Redesigning a three-helix minibinder for Golgi-associated plant pathogenesis-related protein 1

The target is Golgi-associated plant pathogenesis-related protein 1, and its sequence, possibly one domain of the protein, is: MEHSHHKAGPVEMLDIKRETFNAHNNYRTMHGCPPLMMSEELSSIAQGWAEKLAEKGFLQYSENPGLGENISLVDLDQPTKKGEQIVKEWYKEINNYNYNKPGWKRGAYHVSQLLWKSTTEIGVGVAKIPGQNKAYVVVNYRPAGNNNMPGEFERNVLPPQKKAVPDNNVNMRKNMNRR

The binder is a 72-residue minibinder, and its starting sequence is: PVWTSKQLEALILEAERLLAEAKAAGGFTPEQKAVMKEIRKLIADFFAANGLDDEDYRELDQELEDQYKEVE

Folding the sequences together gives this model.
């Protein structure tokens, strides 16, 4: 519909990139992970791949060894914060992850990379598909997550931090279970 | 430490793409059947070699088989 087109200019692409980065660190904080650092090098790599996907018109993972990678196609017609929405969809996969049986899982490999504790750097690329109001968002990670060597998932994909019991009352704490 | 998960993820996506192409075309070519067989073998090999969950593998492989049979 002609009346629902959105201008997919440079400002909107930068907004998506920033939203994607910030949302990663918000979810990582919930799980006690250190924040990721945005890498210019990784963003250049992710941008190049996003542009290739936009030319191809279908999703394909890059063959960059040593880098983790999450990819989504975003609809630019929606008025939402699109970078936040993409990462929210990746995070929803946590409902498919079993902490009592840690390991790679098909229904959770986006979220396990998102939460990979030892990953320190992230890069984001965004490219619009010519003639469509859709864009590929490519995220690269270093060091790569989703390593299924023994112990790696247990060490890197941690449950959310428990909601802290308010702990501002020292007297309350001293009397708990010590009577 | 060997990074293997992205290769597995790519194989699964490729299998799904081949199934979608064949479904849209109303059947597999002989070349597509051969490629699909090889991809499914590589997936099985990755699950076994990396100790990935057997139930997750069986669920995936059954899903691919169901889609394959649907295309005929």

Let us look at the site first. Most of it is loop. One stretch runs from the target's Phe58 to Leu67, and another from Lys101 to Arg106, with Trp104 exposed among the positive charges of Lys101, Lys105 and Arg106. Asn146 and Asn148 lie on a further loop, while Glu69 comes from a strand and Tyr109 from a helix. The binder lays its first helix across much of this surface, and its second and third helices, with the loop between them, cover the rest. Every structure and every verdict that follows is a computer prediction; nothing here has been measured at the bench.

We begin on helix 3, with phenylalanine in place of Asp56. In the parent sequence, this aspartate forms a salt bridge with the target's Lys105 and hydrogen-bonds to the backbone of Arg106. The variant is expected to be a far weaker binder, so the parent sequence stays. The model no longer places the binder with confidence, so there are no new contacts to read. A plausible reason is that a neutral, greasy ring cannot replace a negative charge beside Lys105 and Arg106.

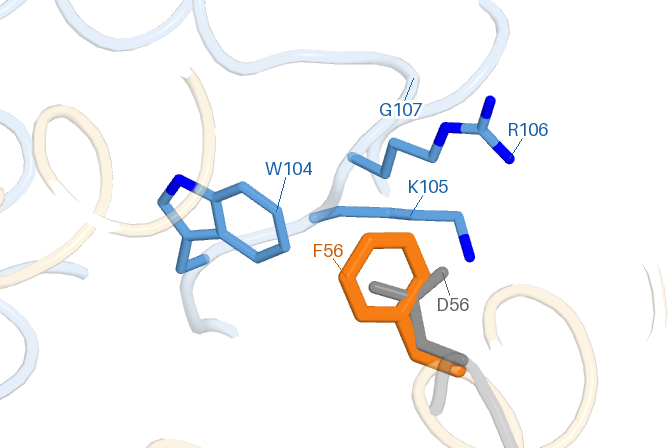
Phenylalanine in place of the binder's Asp56, laid onto the earlier pose, with the old side chain gray, the new one orange and the target's Trp104, Lys105, Arg106 and Gly107 blue. The close-ups each come from a single predicted structure, whose polar contacts are dashed; a bond that most other predictions lack is treated as absent in the text.

The next step moves to helix 1 and puts glutamine in place of Glu16, which makes a salt bridge with the target's Arg106. Predicted binding is essentially unchanged, and the parent sequence is kept. Glutamine finds no lasting partner on the target, though the binder's Trp3 now packs against Trp104 and Ile12 against Arg106. The salt bridge probably contributes little on balance, perhaps because these new contacts make up for it.

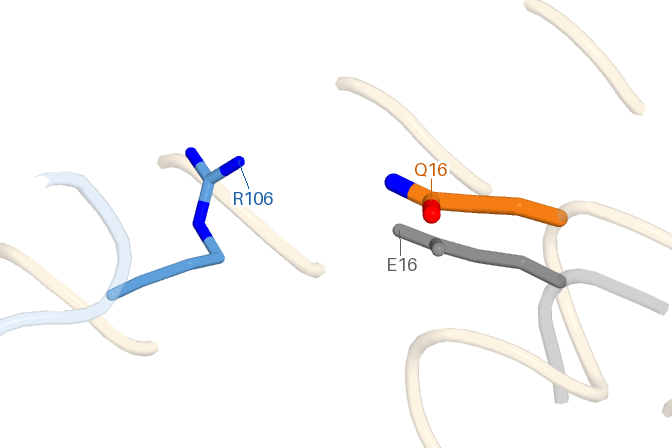
Glutamine in place of the binder's Glu16, near the target's Arg106.

Staying on helix 1, we try methionine in place of Leu8, a residue that packs on the target's Trp104. This variant outperforms its parent in silico by a large margin and becomes the new parent sequence. Methionine keeps the contact with Trp104. Around it, the binder's Ser5 gains packing on Tyr109 and a hydrogen bond to Asn148 while losing its bond to Trp104, and Phe46 now reaches Trp104 as well. Asp56 gives up its bond to the Arg106 backbone but keeps Lys105. A flexible, nonpolar side chain may simply settle better against the broad aromatic ring.

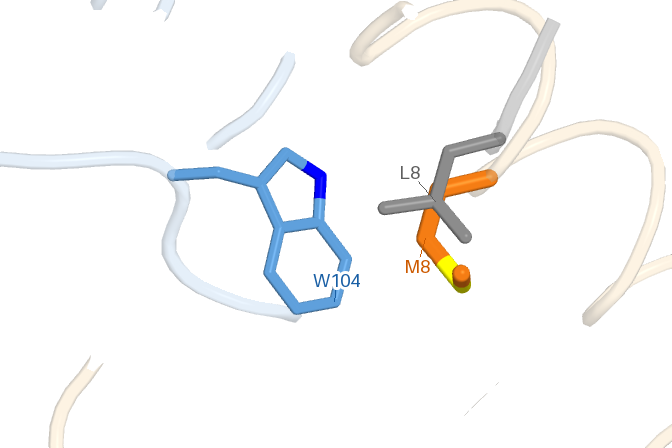
Methionine in place of the binder's Leu8, beside the target's Trp104.

One turn along sits Glu9, which packs on the target's Tyr61, Trp104 and Tyr109 and hydrogen-bonds to Trp104. The change is phenylalanine in place of Glu9. The modelled interaction gets weaker, and the parent sequence stands. The new ring touches Tyr61, Tyr109, Arg106 and His110 but leaves Trp104, and the binder's Glu16 loses its salt bridge with Arg106. The bulky ring may crowd its neighbours, so that more contact here does not mean a better fit.

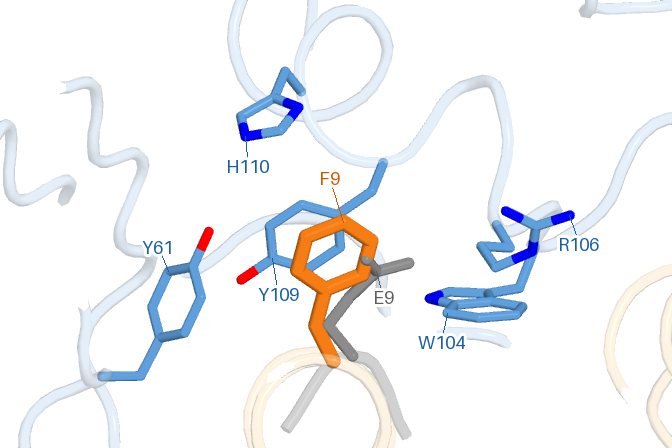
Phenylalanine in place of the binder's Glu9, with the target's Tyr61, Trp104, Arg106, Tyr109 and His110.

Now four changes arrive together: aspartate in place of Glu14 on helix 1, alanine in place of Glu38 and glycine in place of Leu42 on helix 2, and arginine in place of Gln67 on helix 3. None of the four original residues has a steady contact with the target. Predicted binding is improved, and the quadruple variant becomes the parent sequence. The contacts do not explain why: Arg67 comes near the target's Arg106, a pairing of like charges, and Glu9 loses its packing on Trp104. The gain belongs to the set, and no single change can claim it.

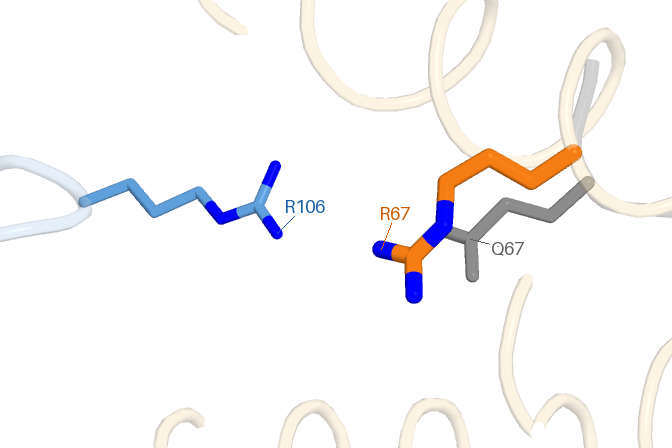
Arginine in place of the binder's Gln67, near the target's Arg106.

Another group of four follows: glutamate in place of Lys6, proline in place of Ile12, aspartate in place of Arg17 and tyrosine in place of Asn50. Lys6 packs on the target's Tyr61 and hydrogen-bonds to the backbone of Ser62, Asn64 and Leu67. Ile12 packs on Trp104, Arg17 on Phe58 and Asn50 on Asn148. The variant underperforms badly in silico, and its parent is retained. No trustworthy placement emerges from the model. Proline within a helix is likely to disturb it, but two charge reversals come along too, so the blame cannot be divided.

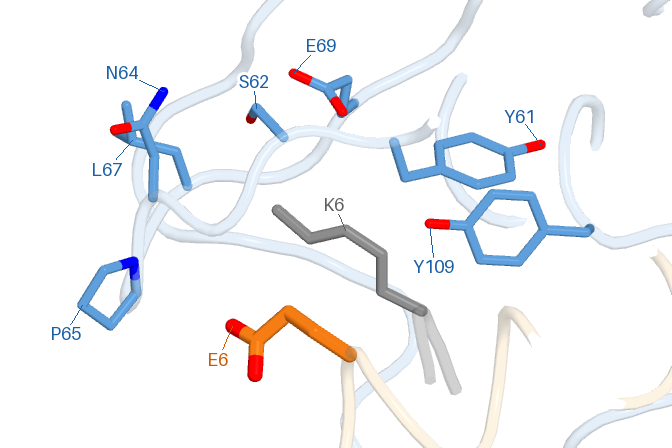
Glutamate in place of the binder's Lys6, laid onto the earlier pose, with the target's Tyr61, Ser62, Asn64, Pro65, Leu67, Glu69 and Tyr109.

Next comes glycine in place of Leu11, a helix 1 residue with no steady contact on the target. The variant is expected to be a stronger binder, and we carry it forward as the parent sequence. Glycine makes no contact either. Elsewhere, the binder's Phe46 gains packing on Asn148, Ser5 lets go of Tyr109, and Arg67 moves out of Arg106's range. Those shifts are too modest to account for the result, which is surprising given that glycine usually loosens a helix.

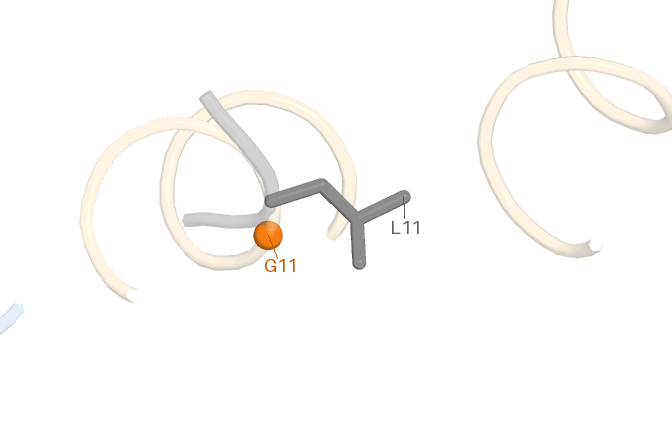
Glycine in place of the binder's Leu11, with no target residue close enough to be drawn.

We return to position 9 with alanine in place of Glu9, which again packs on the target's Tyr61, Trp104 and Tyr109 and hydrogen-bonds to Trp104. Predicted binding holds level, so the parent sequence remains. Alanine still packs on both tyrosines. Contact with Trp104 is gone, along with that of the binder's Ile12, and so is the salt bridge from Glu16 to Arg106. A small side chain appears to be tolerated here, even without the glutamate's charge.

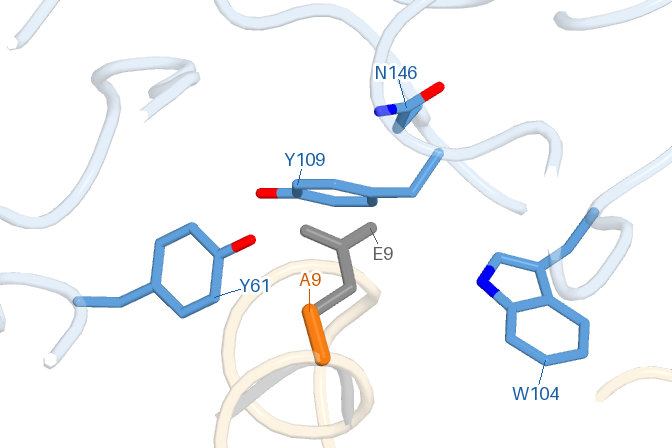
Alanine in place of the binder's Glu9, with the target's Tyr61, Trp104, Tyr109 and Asn146.

A set of four comes next: valine in place of Glu9, valine in place of Ala10, tyrosine in place of Phe47 and leucine in place of Glu63. Ala10 only grazes the target's Tyr61, Phe47 packs on Trp104, and Glu63 forms a salt bridge with Arg106. In silico, the variant does about as well as its parent, which is kept. Val9 packs on the two tyrosines, Tyr47 stays on Trp104, and Leu63 makes only slight contact with Arg106. Ser5 trades its bonds to Asn146 and Asn148 for one to Trp104, while Asp53 adds a salt bridge with Lys105. Tyrosine probably serves at position 47 because it retains an aromatic ring.

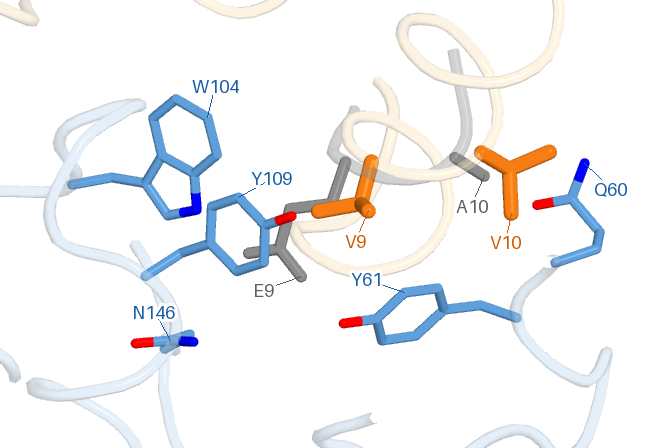
Valine in place of the binder's Glu9 and of Ala10, with the target's Gln60, Tyr61, Trp104, Tyr109 and Asn146.

This step puts lysine in place of Glu16, reversing the charge that faces the target's Arg106. The modelled interaction is neither clearly stronger nor clearly weaker, and the parent sequence stays. Lys16 sits near Arg106 as a like charge, and the binder's Leu13 loses its packing on Leu59. The long side chain may be able to point away from Arg106, which would soften the repulsion.

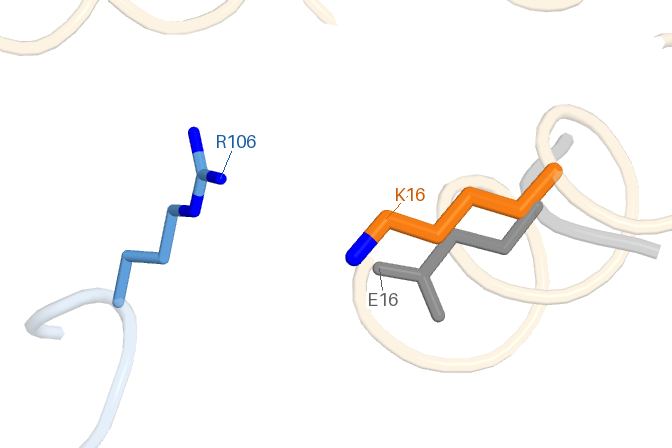
Lysine in place of the binder's Glu16, near the target's Arg106.

Four more changes are made at once: glycine in place of Ala10, glutamine in place of Arg17, histidine in place of Leu52 and arginine in place of Glu63. Here Ala10 grazes the target's Tyr61, Arg17 packs on Phe58, Leu52 packs on Trp104, and Glu63 pairs with Arg106. The variant is expected to be a much weaker binder, and its parent holds. Gln17 has no steady contact, His52 leaves Trp104 for faint touches on Pro102 and Asn148, and Arg63 faces Arg106 with the same charge. Lost packing and added repulsion could both contribute, but the step does not separate them.

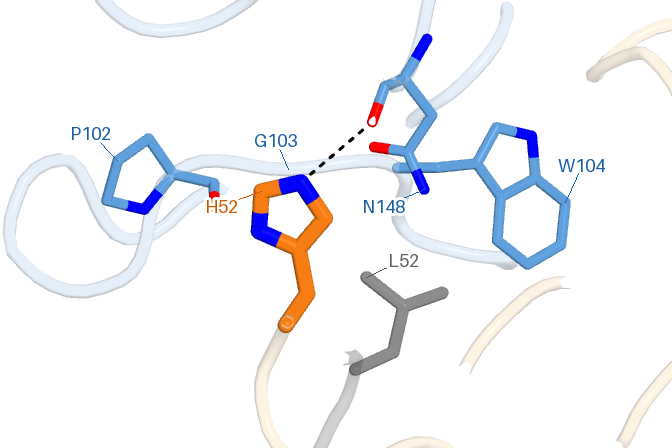
Histidine in place of the binder's Leu52, with the target's Pro102, Gly103, Trp104 and Asn148.

The following step combines tyrosine in place of Glu9, glycine in place of Phe46, alanine in place of Phe47 and valine in place of Leu60. Both phenylalanines pack on the target's Trp104, Phe46 also on Asn148, and Leu60 packs on Arg106. Predicted binding is sharply reduced, leaving the parent sequence in place. Tyr9 spreads over Tyr61, Trp104, Arg106, Tyr109 and His110, and Val60 keeps Arg106, but positions 46 and 47 no longer touch the target. Removing two aromatic rings from around Trp104 is a likely cause, though not an isolated one.

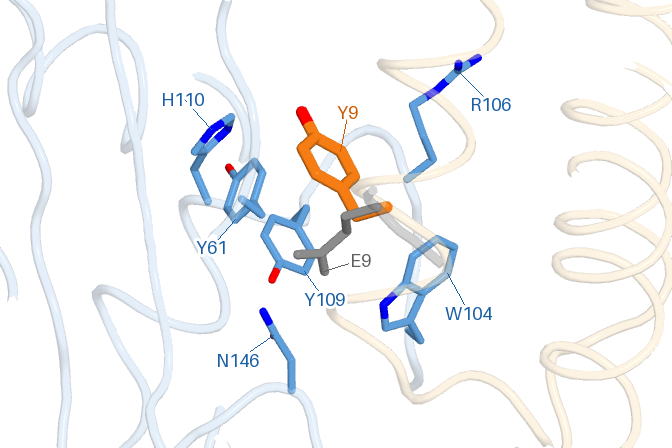
Tyrosine in place of the binder's Glu9, with the target's Tyr61, Trp104, Arg106, Tyr109, His110 and Asn146.

Helix 1 then takes four changes: proline in place of Ser5, arginine in place of Lys6, tryptophan in place of Leu13 and arginine in place of Glu16. Ser5 packs on the target's Asn146 and hydrogen-bonds to its backbone and to Asn148. Lys6 holds the backbone of Ser62, Asn64 and Leu67, Leu13 packs on Leu59 and Tyr61, and Glu16 pairs with Arg106. The variant falls far behind in silico, and the parent sequence is kept. The model offers no reliable pose. Proline cannot replace serine's side-chain hydrogen bonds, but the share of each change is unknown.

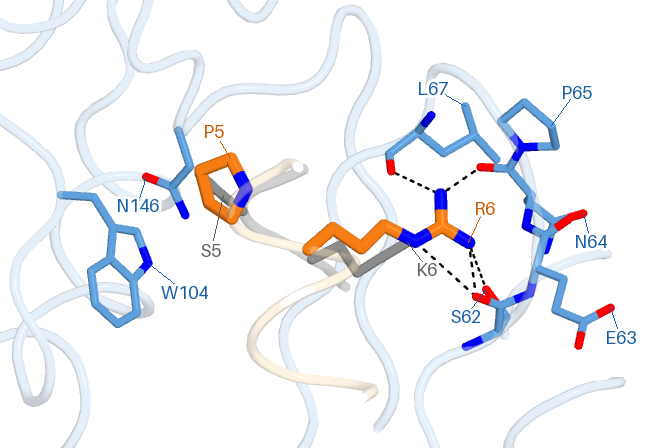
Arginine in place of the binder's Lys6 and proline in place of Ser5, with the target's Ser62, Glu63, Asn64, Pro65, Leu67, Trp104 and Asn146.

Glutamate in place of Ala15 is a single change on helix 1, at a residue without steady contact on the target. Predicted binding is about the same, and the parent sequence stays. Glu15 makes no steady contact either, although the binder's Phe46 loses its packing on Asn148. A polar side chain is probably accepted because the position does not engage the target.

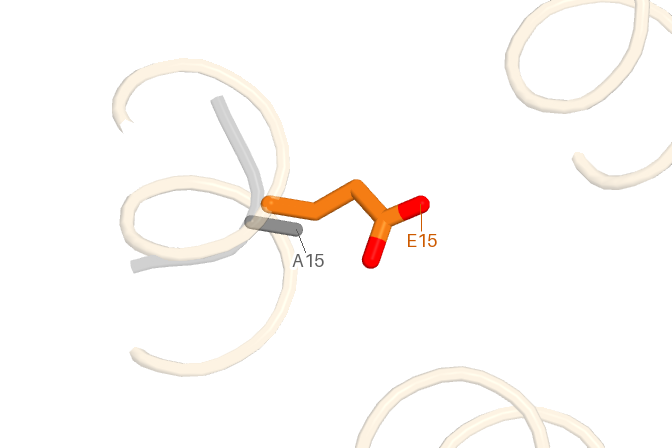
Glutamate in place of the binder's Ala15, with no target residue close enough to be drawn.

On helix 3, alanine in place of Glu63 tests the salt bridge with the target's Arg106 by itself. The variant performs on a par with its parent in silico, and the parent sequence is retained. Ala63 has no steady contact. This charge pair, then, seems to add little to the prediction.

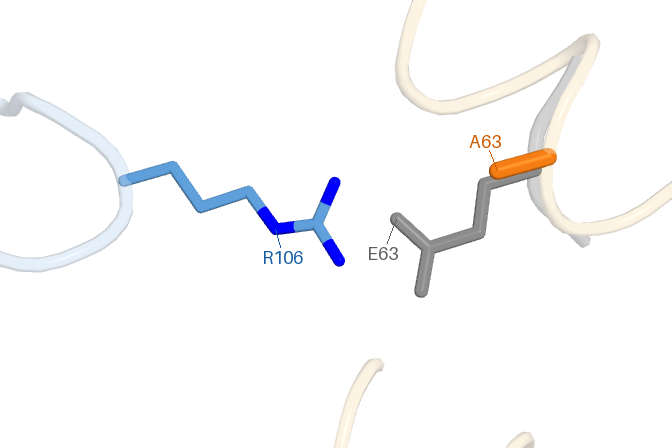
Alanine in place of the binder's Glu63, near the target's Arg106.

Back near the start of helix 1, we put tyrosine in place of Ser5, which packs on the target's Asn146 and hydrogen-bonds to its backbone and to Asn148. The modelled interaction becomes far weaker, so the parent sequence is not replaced. Tyr5 still packs on Asn146, but both hydrogen bonds are gone, and the binder's Phe46 loses Asn148. The larger side chain probably does not fit where the small serine did.

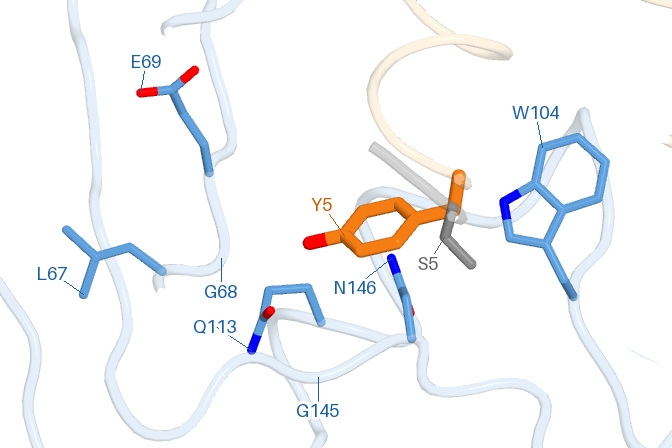
Tyrosine in place of the binder's Ser5, with the target's Leu67, Gly68, Glu69, Trp104, Gln113, Gly145 and Asn146.

That was the last step. The best design overall is the parent sequence we have carried since glycine replaced Leu11. It also holds Met8, Asp14, Ala38, Gly42 and Arg67, and it is predicted to be a far stronger binder than the starting design: PVWTSKQMEAGILDAERLLAEAKAAGGFTPEQKAVMKAIRKGIADFFAANGLDDEDYRELDQELEDRYKEVE

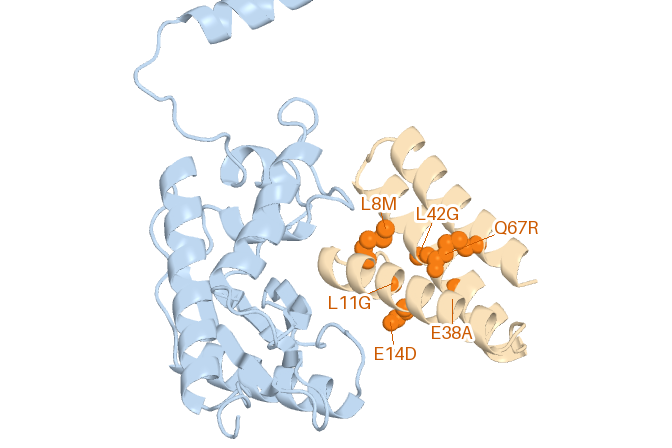
The whole final complex, with the target pale blue, the binder pale orange and the side chains that differ from the start shown as orange spheres.

So what does this target want from a binder? The predictions favor a nonpolar surface around the target's Trp104, with methionine preferred to leucine at position 8 and aromatic rings at 46 and 47, where tyrosine also seems acceptable at 47. They favor a small serine at position 5, beside Asn146 and Asn148, and an aspartate at 56, facing Lys105. Position 9 accepts glutamate or alanine, and apparently valine, but a large aromatic ring there is best avoided. Lys6, Arg17 and Leu52 make sensible contacts and look worth keeping, though they were changed only in company. The salt bridges to Arg106 from positions 16 and 63 appear dispensable one at a time; arginine at either place appeared only in groups that did badly, so it remains a suspect and no more. Finally, residues that never touch the target can still matter, as glycine at position 11 shows, and the contacts alone do not tell us why.